Substitutions in a minibinder against a CheX-like protein

The target was a chemotaxis phosphatase CheX-like domain-containing protein from Balneolaceae, or possibly one domain of it: MSTTYSDKIHQIAVNTFEITCYMFPLEEWELEDGDSLDKPDGTSRSVVHFDGAAKGGMVIDASGHLIEAIAANMLGVDAASKEEKEGALCEIANIICGNTVPLFAKDNNICYIRPPRMASKDEDLESTFKNMRHEKLQVLLDEGVADISIYYDPEEAS

The starting design was an 88-residue minibinder: MKEKVKKAVKKVKDFLEKNKKRFEKEGKEEVYEKGMKLVEVAEQGNKPLIVARALLFLVDMIEKQMDFGEELDKLYNEVDKLYQELKQ

The predicted pose of the binder on its target:
């Protein structure tokens, strides 16, 4: 079986940014030639683990300007502290992952997500999600880029 | 949500609906659809400053894709004025 979830997860992420943050992704027709999706220093990374009907995790990498915008819009503040920015990124990851894991449900089995966390800067995600399938997608916003990775066991979770 | 912001959202919505056929004629249905999606989200918003900012993004997007002349310029200026008042 060759199942890909990236398009559905992309739609879930877009909806989350729109509804929760009032932030709207740039469409391809909005981009100019030469625009780069390679993104800069200062990214932060959150991780949400899940198990149950499927086992795996979701990783979100976001640029500093994007995290600032997420936090400002979610909290209604002009400027966000480091803790507020990290909390906002974790909350976005929690919402996106929580809406994603039902895609893995089989029969009456559900997934359980764990509380979101900030990843260590040099955390070895390859080791953490060893032998799992990996799909990656991007959400491009005027404020910056979010890279979203989903890792999941292709077999039924224990 | 501030009454002025709700009126601005409605004005932008009315602009989109009034010009739907022109978006279709110029092959810009995707701009129309994104604009209507943005308006629907803005209608549910309860933070006036953020809603006004979303409206500015929307009007700017339309202006970059199509030329509506003075009508769109006036709408942009009205939304921008509202946004600046909210920042005070």
């Amino acid at each position: 079986m060759s199942t890909t979830y990236s398009d559905k997860i992309h739609q879930i992420a877009v909806n989350t940014f729109e509804i929760t943050c009032y932030m709207f992704p740039l469409e391809e027709w909005e981009l100019e030639d030469g625009d780069s999706l390679d993104k800069p220093d200062g990214t932060s990374r959150s991780v949400v683990h899940f198990d149950g009907a499927a086992k795996g995790g979701m990783v979100i990498d976001a640029s500093g300007h994007l995290i600032e915008a997420i936090a400002a819009n979610m909290l209604g503040v002009d400027a966000a502290s480091k803790e507020e920015k990290e909390g906002a990124l974790c909350e976005i990851a929690n919402i996106i992952c929580g809406n994603t894991v039902p895609l893995f449900a089989k029969d009456n089995n559900i997934c359980y997500i764990r509380p979101p966390r900030m990843a260590s800067k040099d955390e070895d995600l390859e080791s953490t999600f060893k032998n799992m399938r990996h799909e990656k997608l991007q959400v491009l916003l005027d404020e910056g880029v979010a890279d979203i990775s989903i890792y999941y066991d292709p077999e039924e979770a224990s | 949500m501030k009454e002025k912001v709700k009126k601005a959202v409605k004005k932008v919505k009315d602009f989109l609906e009034k010009n739907k056929k022109r978006f279709e004629k110029e092959g810009k249905e995707e701009v129309y659809e994104k604009g209507m999606k943005l308006v629907e989200v803005a209608e549910q918003g309860n933070k006036p400053l953020i809603v006004a900012r979303a409206l500015l993004f929307l009007v700017d997007m339309i202006e970059k894709q199509m030329d509506f002349g003075e009508e769109l310029d006036k709408l942009y200026n009205e939304v921008d004025k509202l946004y600046q008042e909210l920042k005070q």

The site on the target included the loop residues Tyr22, Phe24 and Pro25, the helical residues Trp29 and Glu30, the stretch from Asn73 to Asp78, and an acidic loop bearing Asp142 and Glu143. The binder faced it with helices 2 and 3 and the loop between them. All structures and binding effects described here were computed, not measured.

Round 1 changed the binder's Val31 to Asp, in helix 2. With it in place, predicted binding was weaker than for the starting design, which remained the running best. Valine had rested against the target's Trp29, and the variant could not be placed reliably. A charged carboxylate was probably a poor partner for the indole ring.

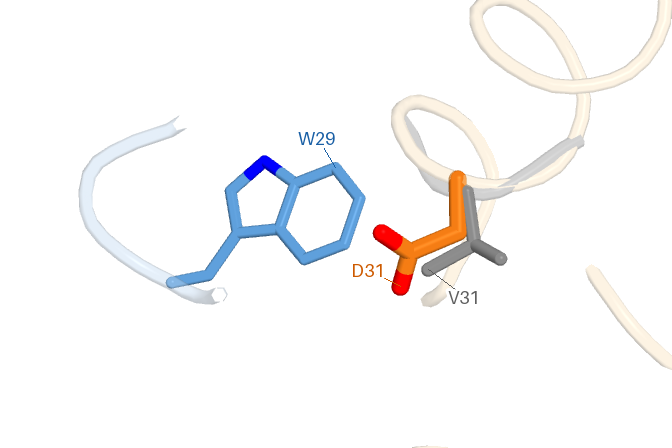
Val31 to Asp near the target's Trp29, overlaid on the earlier pose, with the old side chain gray, the new one orange and the target's residues blue. The close-ups each come from a single predicted structure, whose polar contacts are dashed; some don't hold up in repeat predictions, and the text doesn't count them.

Round 2 changed Asn46 to Gln in the binder's loop. Following this substitution, the target was predicted to be bound worse than by the running best. Asparagine had only grazed the target's Tyr22, and the variant's position was uncertain, so the contacts did not explain the loss.

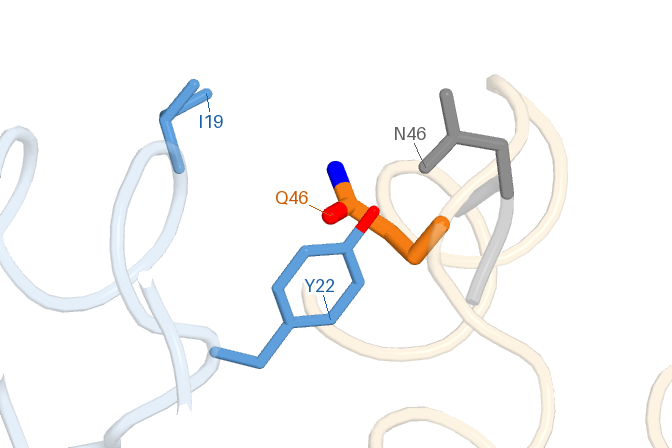
Asn46 to Gln, overlaid on the earlier pose, with the target's Ile19 and Tyr22.

Round 3 changed the binder's Phe57 to Arg, in helix 3. The computed outcome for engagement of the target was essentially no change, and Phe57 stayed. The ring had lain against the target's Leu26 and Asp142, whereas arginine only brushed Asp142 and formed no salt bridge. The aromatic packing appeared to be dispensable.

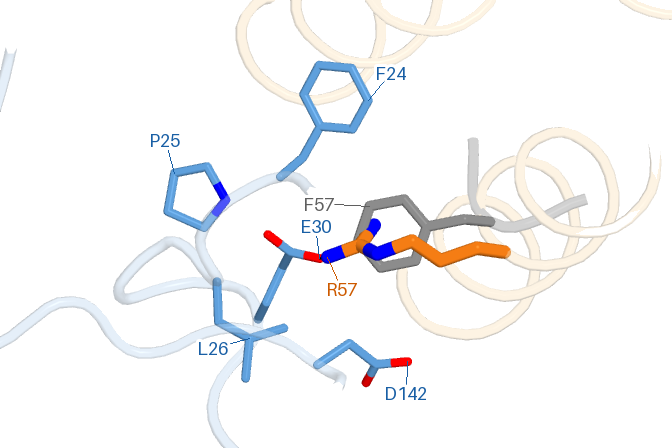
Phe57 to Arg, with target residues including Leu26 and Asp142.

Round 4 changed the binder's Val41 to Leu in helix 2 and Met61 to Leu in helix 3. For this variant, binding was expected to be weaker than the running best's. Val41 had touched the target's Tyr22 and Phe24, and Met61 the target's Trp29 and Glu30. No dependable complex emerged. Both positions stayed hydrophobic, which suggested a problem of shape at one or both.

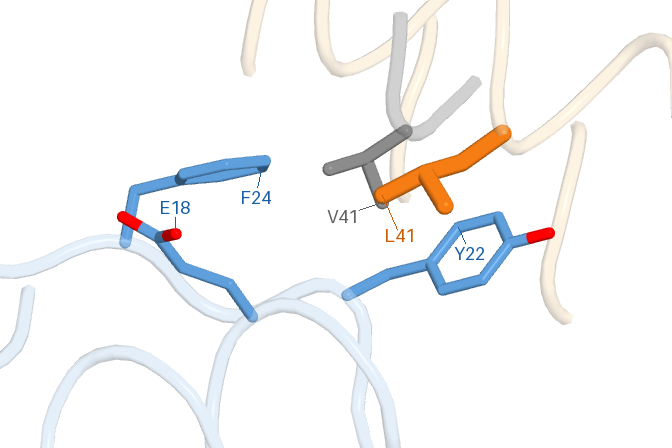
Val41 to Leu, with the target's Glu18, Tyr22 and Phe24.

Round 5 changed Lys47 to His in the binder's loop, along with Met61 to Tyr. With both in place, modelled binding was weaker than for the running best. Lys47 had hydrogen-bonded to the backbone of the target's Met74, and the variant had no well-defined placement. Histidine may have lacked the reach, or tyrosine may have crowded the target's Trp29, but the effects could not be separated.

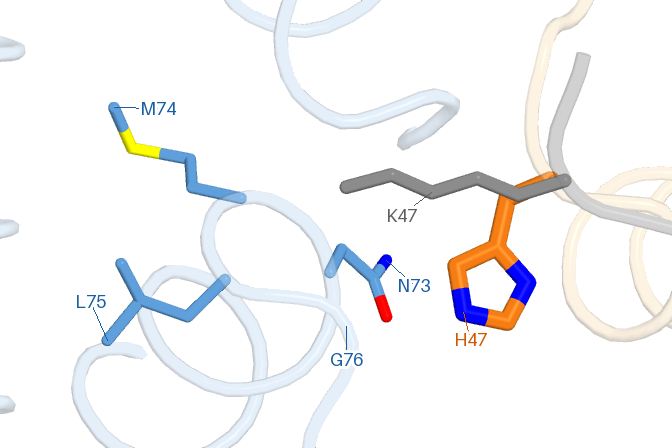
Lys47 to His, overlaid on the earlier pose, with the target's Asn73 through Gly76.

Round 6 changed the binder's Arg53 to Leu, in helix 3. Afterwards, the target was expected to be bound worse than by the running best. Arginine had made a hydrogen bond to the target's Asn73, which a leucine side chain cannot supply. That was a plausible cause, although the variant's arrangement was too uncertain to inspect.

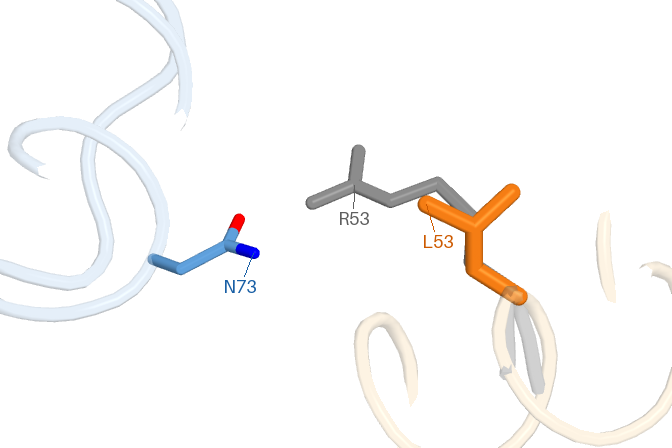
Arg53 to Leu, overlaid on the earlier pose, with the target's Asn73.

Round 7 changed the binder's Ile50 to Pro, near the start of helix 3. The predicted outcome was a large improvement, and this variant became the running best. Proline kept isoleucine's contacts with the target's Tyr22 and Asn73 and added Gly76. Nearby, the binder's Lys47, Leu49 and Val51 gained packing against the target's Leu75, Val77 and Tyr22, respectively. Proline is often tolerated in the first turn of a helix, and its compact, rigid ring may have let this whole end of the binder settle closer.

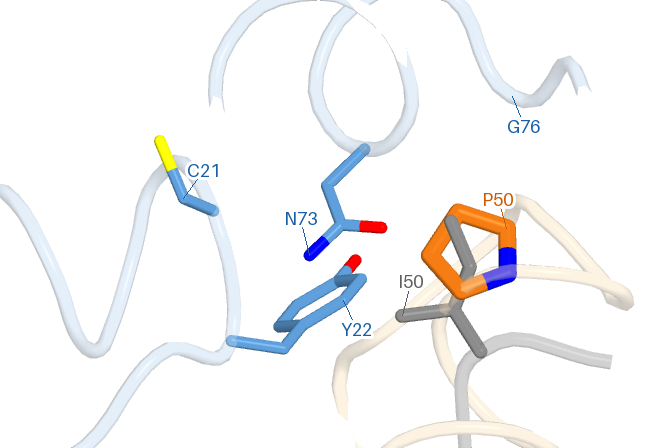
Ile50 to Pro, with the target's Cys21, Tyr22, Asn73 and Gly76.

Round 8 changed the binder's Lys47 to Met and, in helix 3, Gln65 to Asn. For this pair, expected binding was weaker than the running best's. Met47 still touched the target's Met74 but lost the hydrogen bond to its backbone and the contact with Leu75. The shorter Asn65 stayed against the target's Trp29 but no longer bonded to its backbone. Either loss could have mattered.

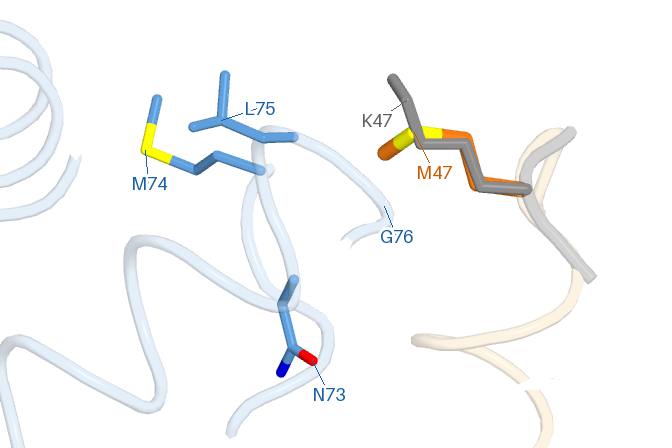
Lys47 to Met, with the target's Asn73 through Gly76.

Round 9 changed the binder's Leu49 to Tyr, in helix 3. With tyrosine in place, predicted binding was far weaker than for the running best. Leucine had fitted against the target's Val77 and Asp78, while tyrosine merely skimmed those residues and Gly76. The larger, flat ring probably suited that loop poorly, and a new salt bridge from the binder's Arg53 to the target's Glu143 did not compensate.

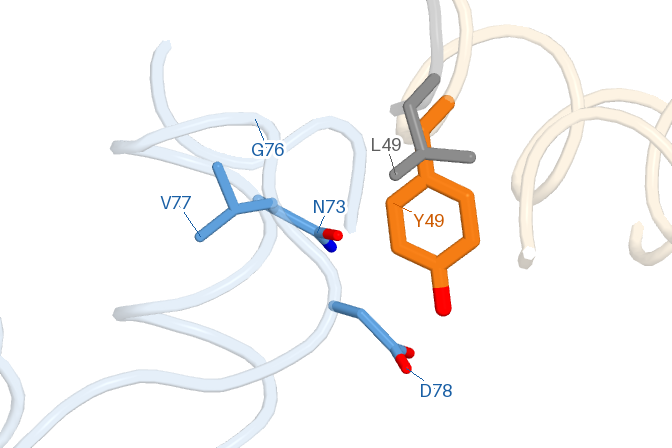
Leu49 to Tyr, with the target's Asn73, Gly76, Val77 and Asp78.

Round 10 changed the binder's Met61 to Ile. Following this substitution, the target was predicted to be bound worse than by the running best. Isoleucine retained contact with the target's Trp29 but lost the target's Glu30. Methionine's long, flexible chain seemed better able to span both, consistent with the earlier pairs containing leucine or tyrosine here.

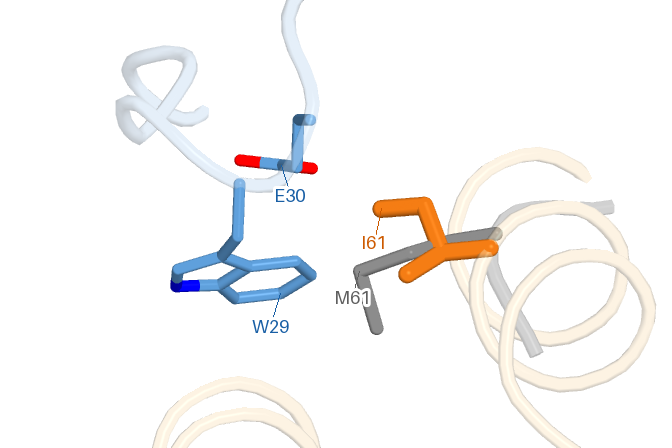
Met61 to Ile, with the target's Trp29 and Glu30.

Round 11 changed the binder's own Glu30 to Lys, in helix 2. The modelled outcome was no appreciable change in engagement, and glutamate was retained. Lysine gave up the hydrogen bond to the target's Trp29 but still lay against it, suggesting that the bond contributed little.

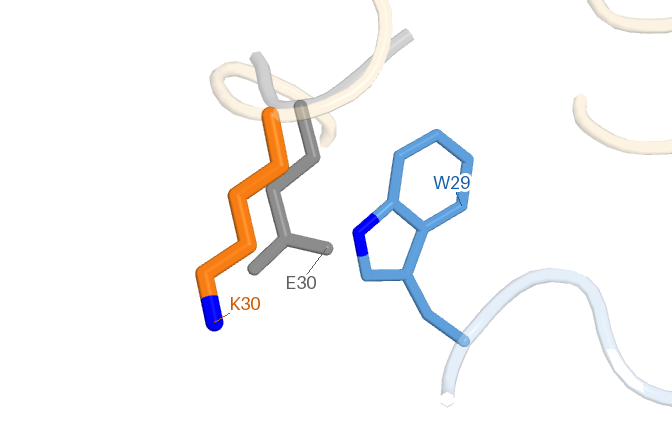
The binder's Glu30 to Lys, beside the target's Trp29.

Round 12 changed the binder's Glu30 to Val and Lys34 to Met, both in helix 2. For this variant, binding was expected to be far weaker than the running best's. No trustworthy arrangement was found. Lys34 had packed against the target's Trp29, hydrogen-bonded to the backbone of Pro25 and formed a salt bridge with the target's Glu30. Methionine could replace neither polar interaction, making it a likely cause, though valine beside Trp29 may also have contributed.

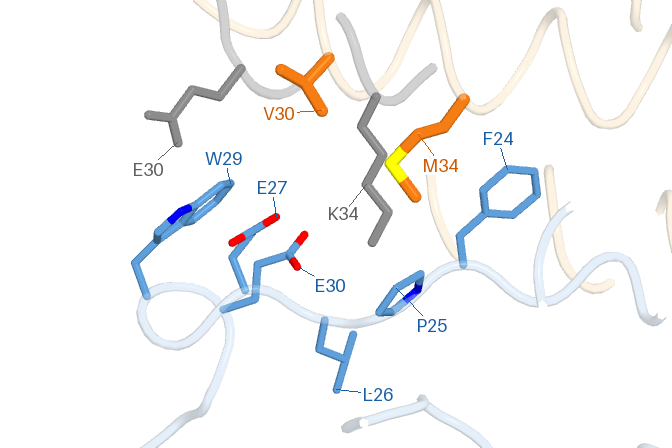
The binder's Lys34 to Met and Glu30 to Val, with target residues including Pro25, Trp29 and Glu30.

Round 13 changed the binder's Val31 to Met. With methionine in place, computed binding was far weaker than for the running best. Valine's fit against the target's Trp29 gave way to an unresolved placement. Since methionine is also nonpolar, hydrophobicity alone was apparently not enough here.

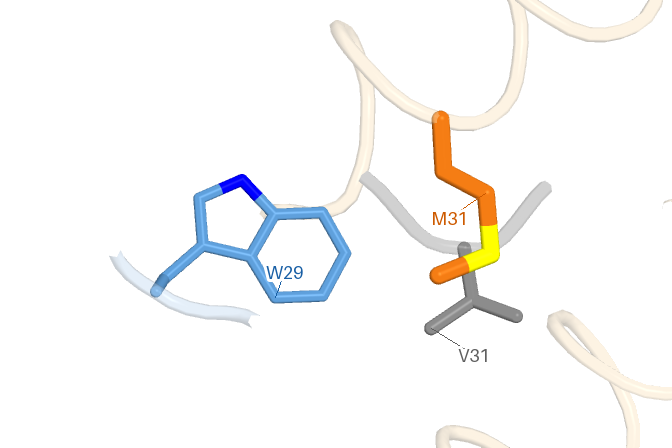
Val31 to Met, beside the target's Trp29.

Round 14 changed the binder's Val31 to Leu and, in helix 3, Ala54 to Gly. Following these substitutions, the target was predicted to be bound far worse than by the running best. The complex could not be modelled with confidence. Leucine may have disturbed the fit at the target's Trp29. Alanine had made only slight contact with the target's Tyr22, but glycine can destabilize a helix, so neither substitution could be singled out.

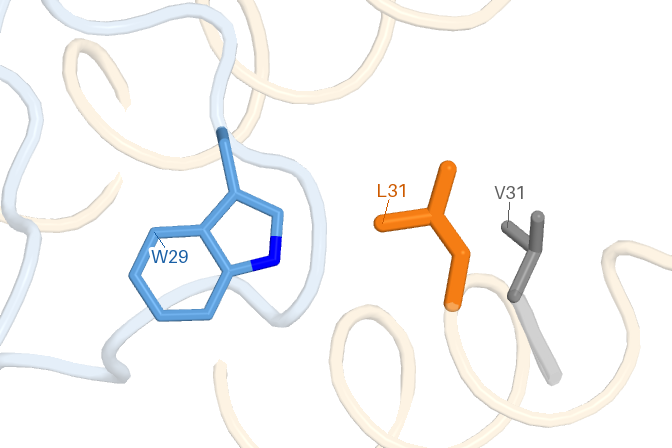
Val31 to Leu, beside the target's Trp29.

Round 15 changed the binder's Glu30 to Arg. The predicted outcome for engagement was effectively no change, leaving the running best as it was. Like lysine, arginine kept the packing against the target's Trp29 without the hydrogen bond. Long side chains of either charge seemed acceptable.

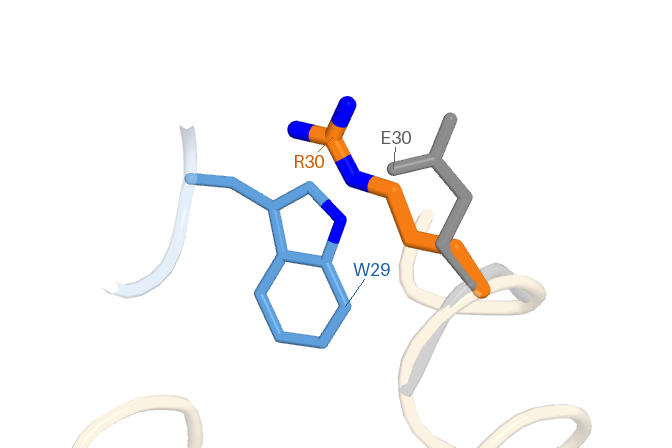
The binder's Glu30 to Arg, beside the target's Trp29.

Round 16 changed the binder's Ala54 to Leu and Phe57 to Lys. For this variant, binding was expected to be stronger than the running best's, and both substitutions were carried forward. Where alanine had scarcely reached the target's Tyr22, leucine packed against both Tyr22 and Phe24. Lys57 gave up the target's Leu26 but formed salt bridges with Asp142 and Glu143, and the binder's Arg53 gained a hydrogen bond to the backbone of the target's Val77. Fuller packing, charge pairing or both could have helped, although the neutral result with Arg57 suggested that positive charge alone was insufficient.

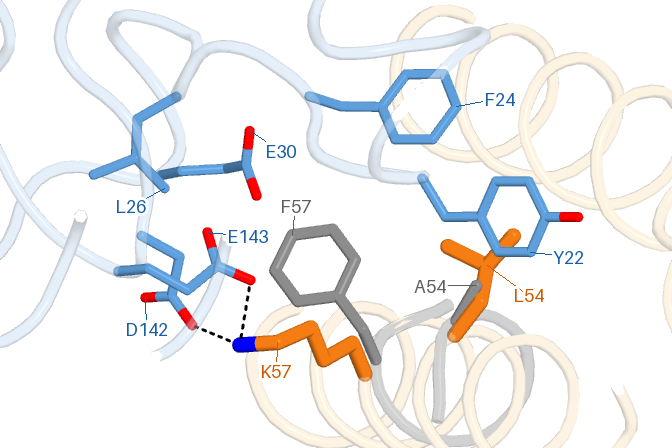
Ala54 to Leu and Phe57 to Lys, with target residues including Tyr22, Phe24, Asp142 and Glu143.

Round 17 changed the binder's Leu38 to Met, in helix 2. With it in place, predicted binding was stronger than for the running best, and it was kept. Both side chains rested on the target's Phe24, so the contacts did not explain the gain. Methionine may have adapted more closely to the ring.

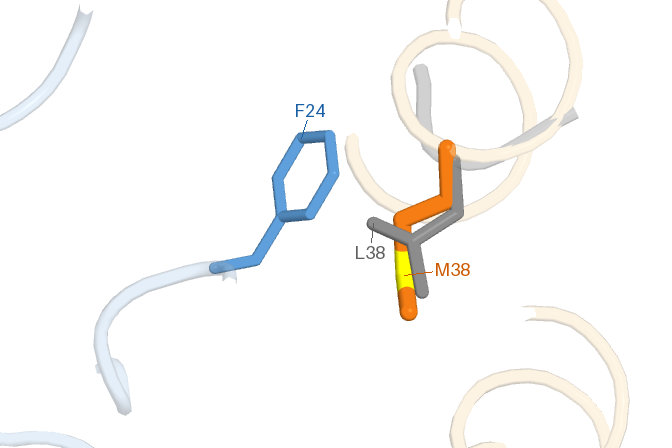
Leu38 to Met, beside the target's Phe24.

The best design overall carried Leu38 to Met, Ile50 to Pro, Ala54 to Leu and Phe57 to Lys. Its interface was modelled with confidence, and it was predicted to bind far better than the starting design: MKEKVKKAVKKVKDFLEKNKKRFEKEGKEEVYEKGMKMVEVAEQGNKPLPVARLLLKLVDMIEKQMDFGEELDKLYNEVDKLYQELKQ

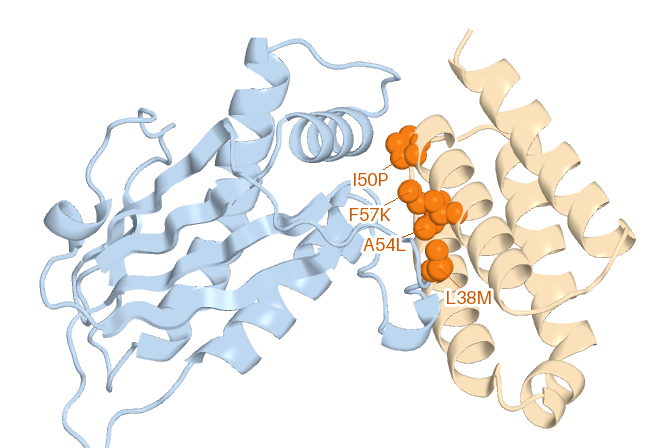
The whole final complex, with the target pale blue, the binder pale orange and the side chains that differ from the start as orange spheres.

Taken together, the predictions favored closely fitted nonpolar side chains over the target's aromatic residues. The binder's Met38, Val41, Val51 and Leu54 covered the patch formed by Tyr22 and Phe24, while its Val31 and Met61 met Trp29. Against the target's stretch from Asn73 to Asp78, they favored leucine at binder position 49 and a compact proline at 50, which gave the largest computed gain. Around this packing, the preferred design used long polar side chains: Lys34 to the target's Pro25 backbone and Glu30, Arg53 to Asn73 and the Val77 backbone, Gln65 to the Trp29 backbone, and Lys57 to the acidic loop.

The predictions argued against charge or extra length at binder position 31, glutamine at 46, tyrosine at 49, leucine at 53 and isoleucine at 61. Paired substitutions also cautioned, less directly, against replacing the binder's Lys34, Lys47 or Gln65. Binder position 30 was more forgiving, with similar predicted binding for glutamate, lysine and arginine.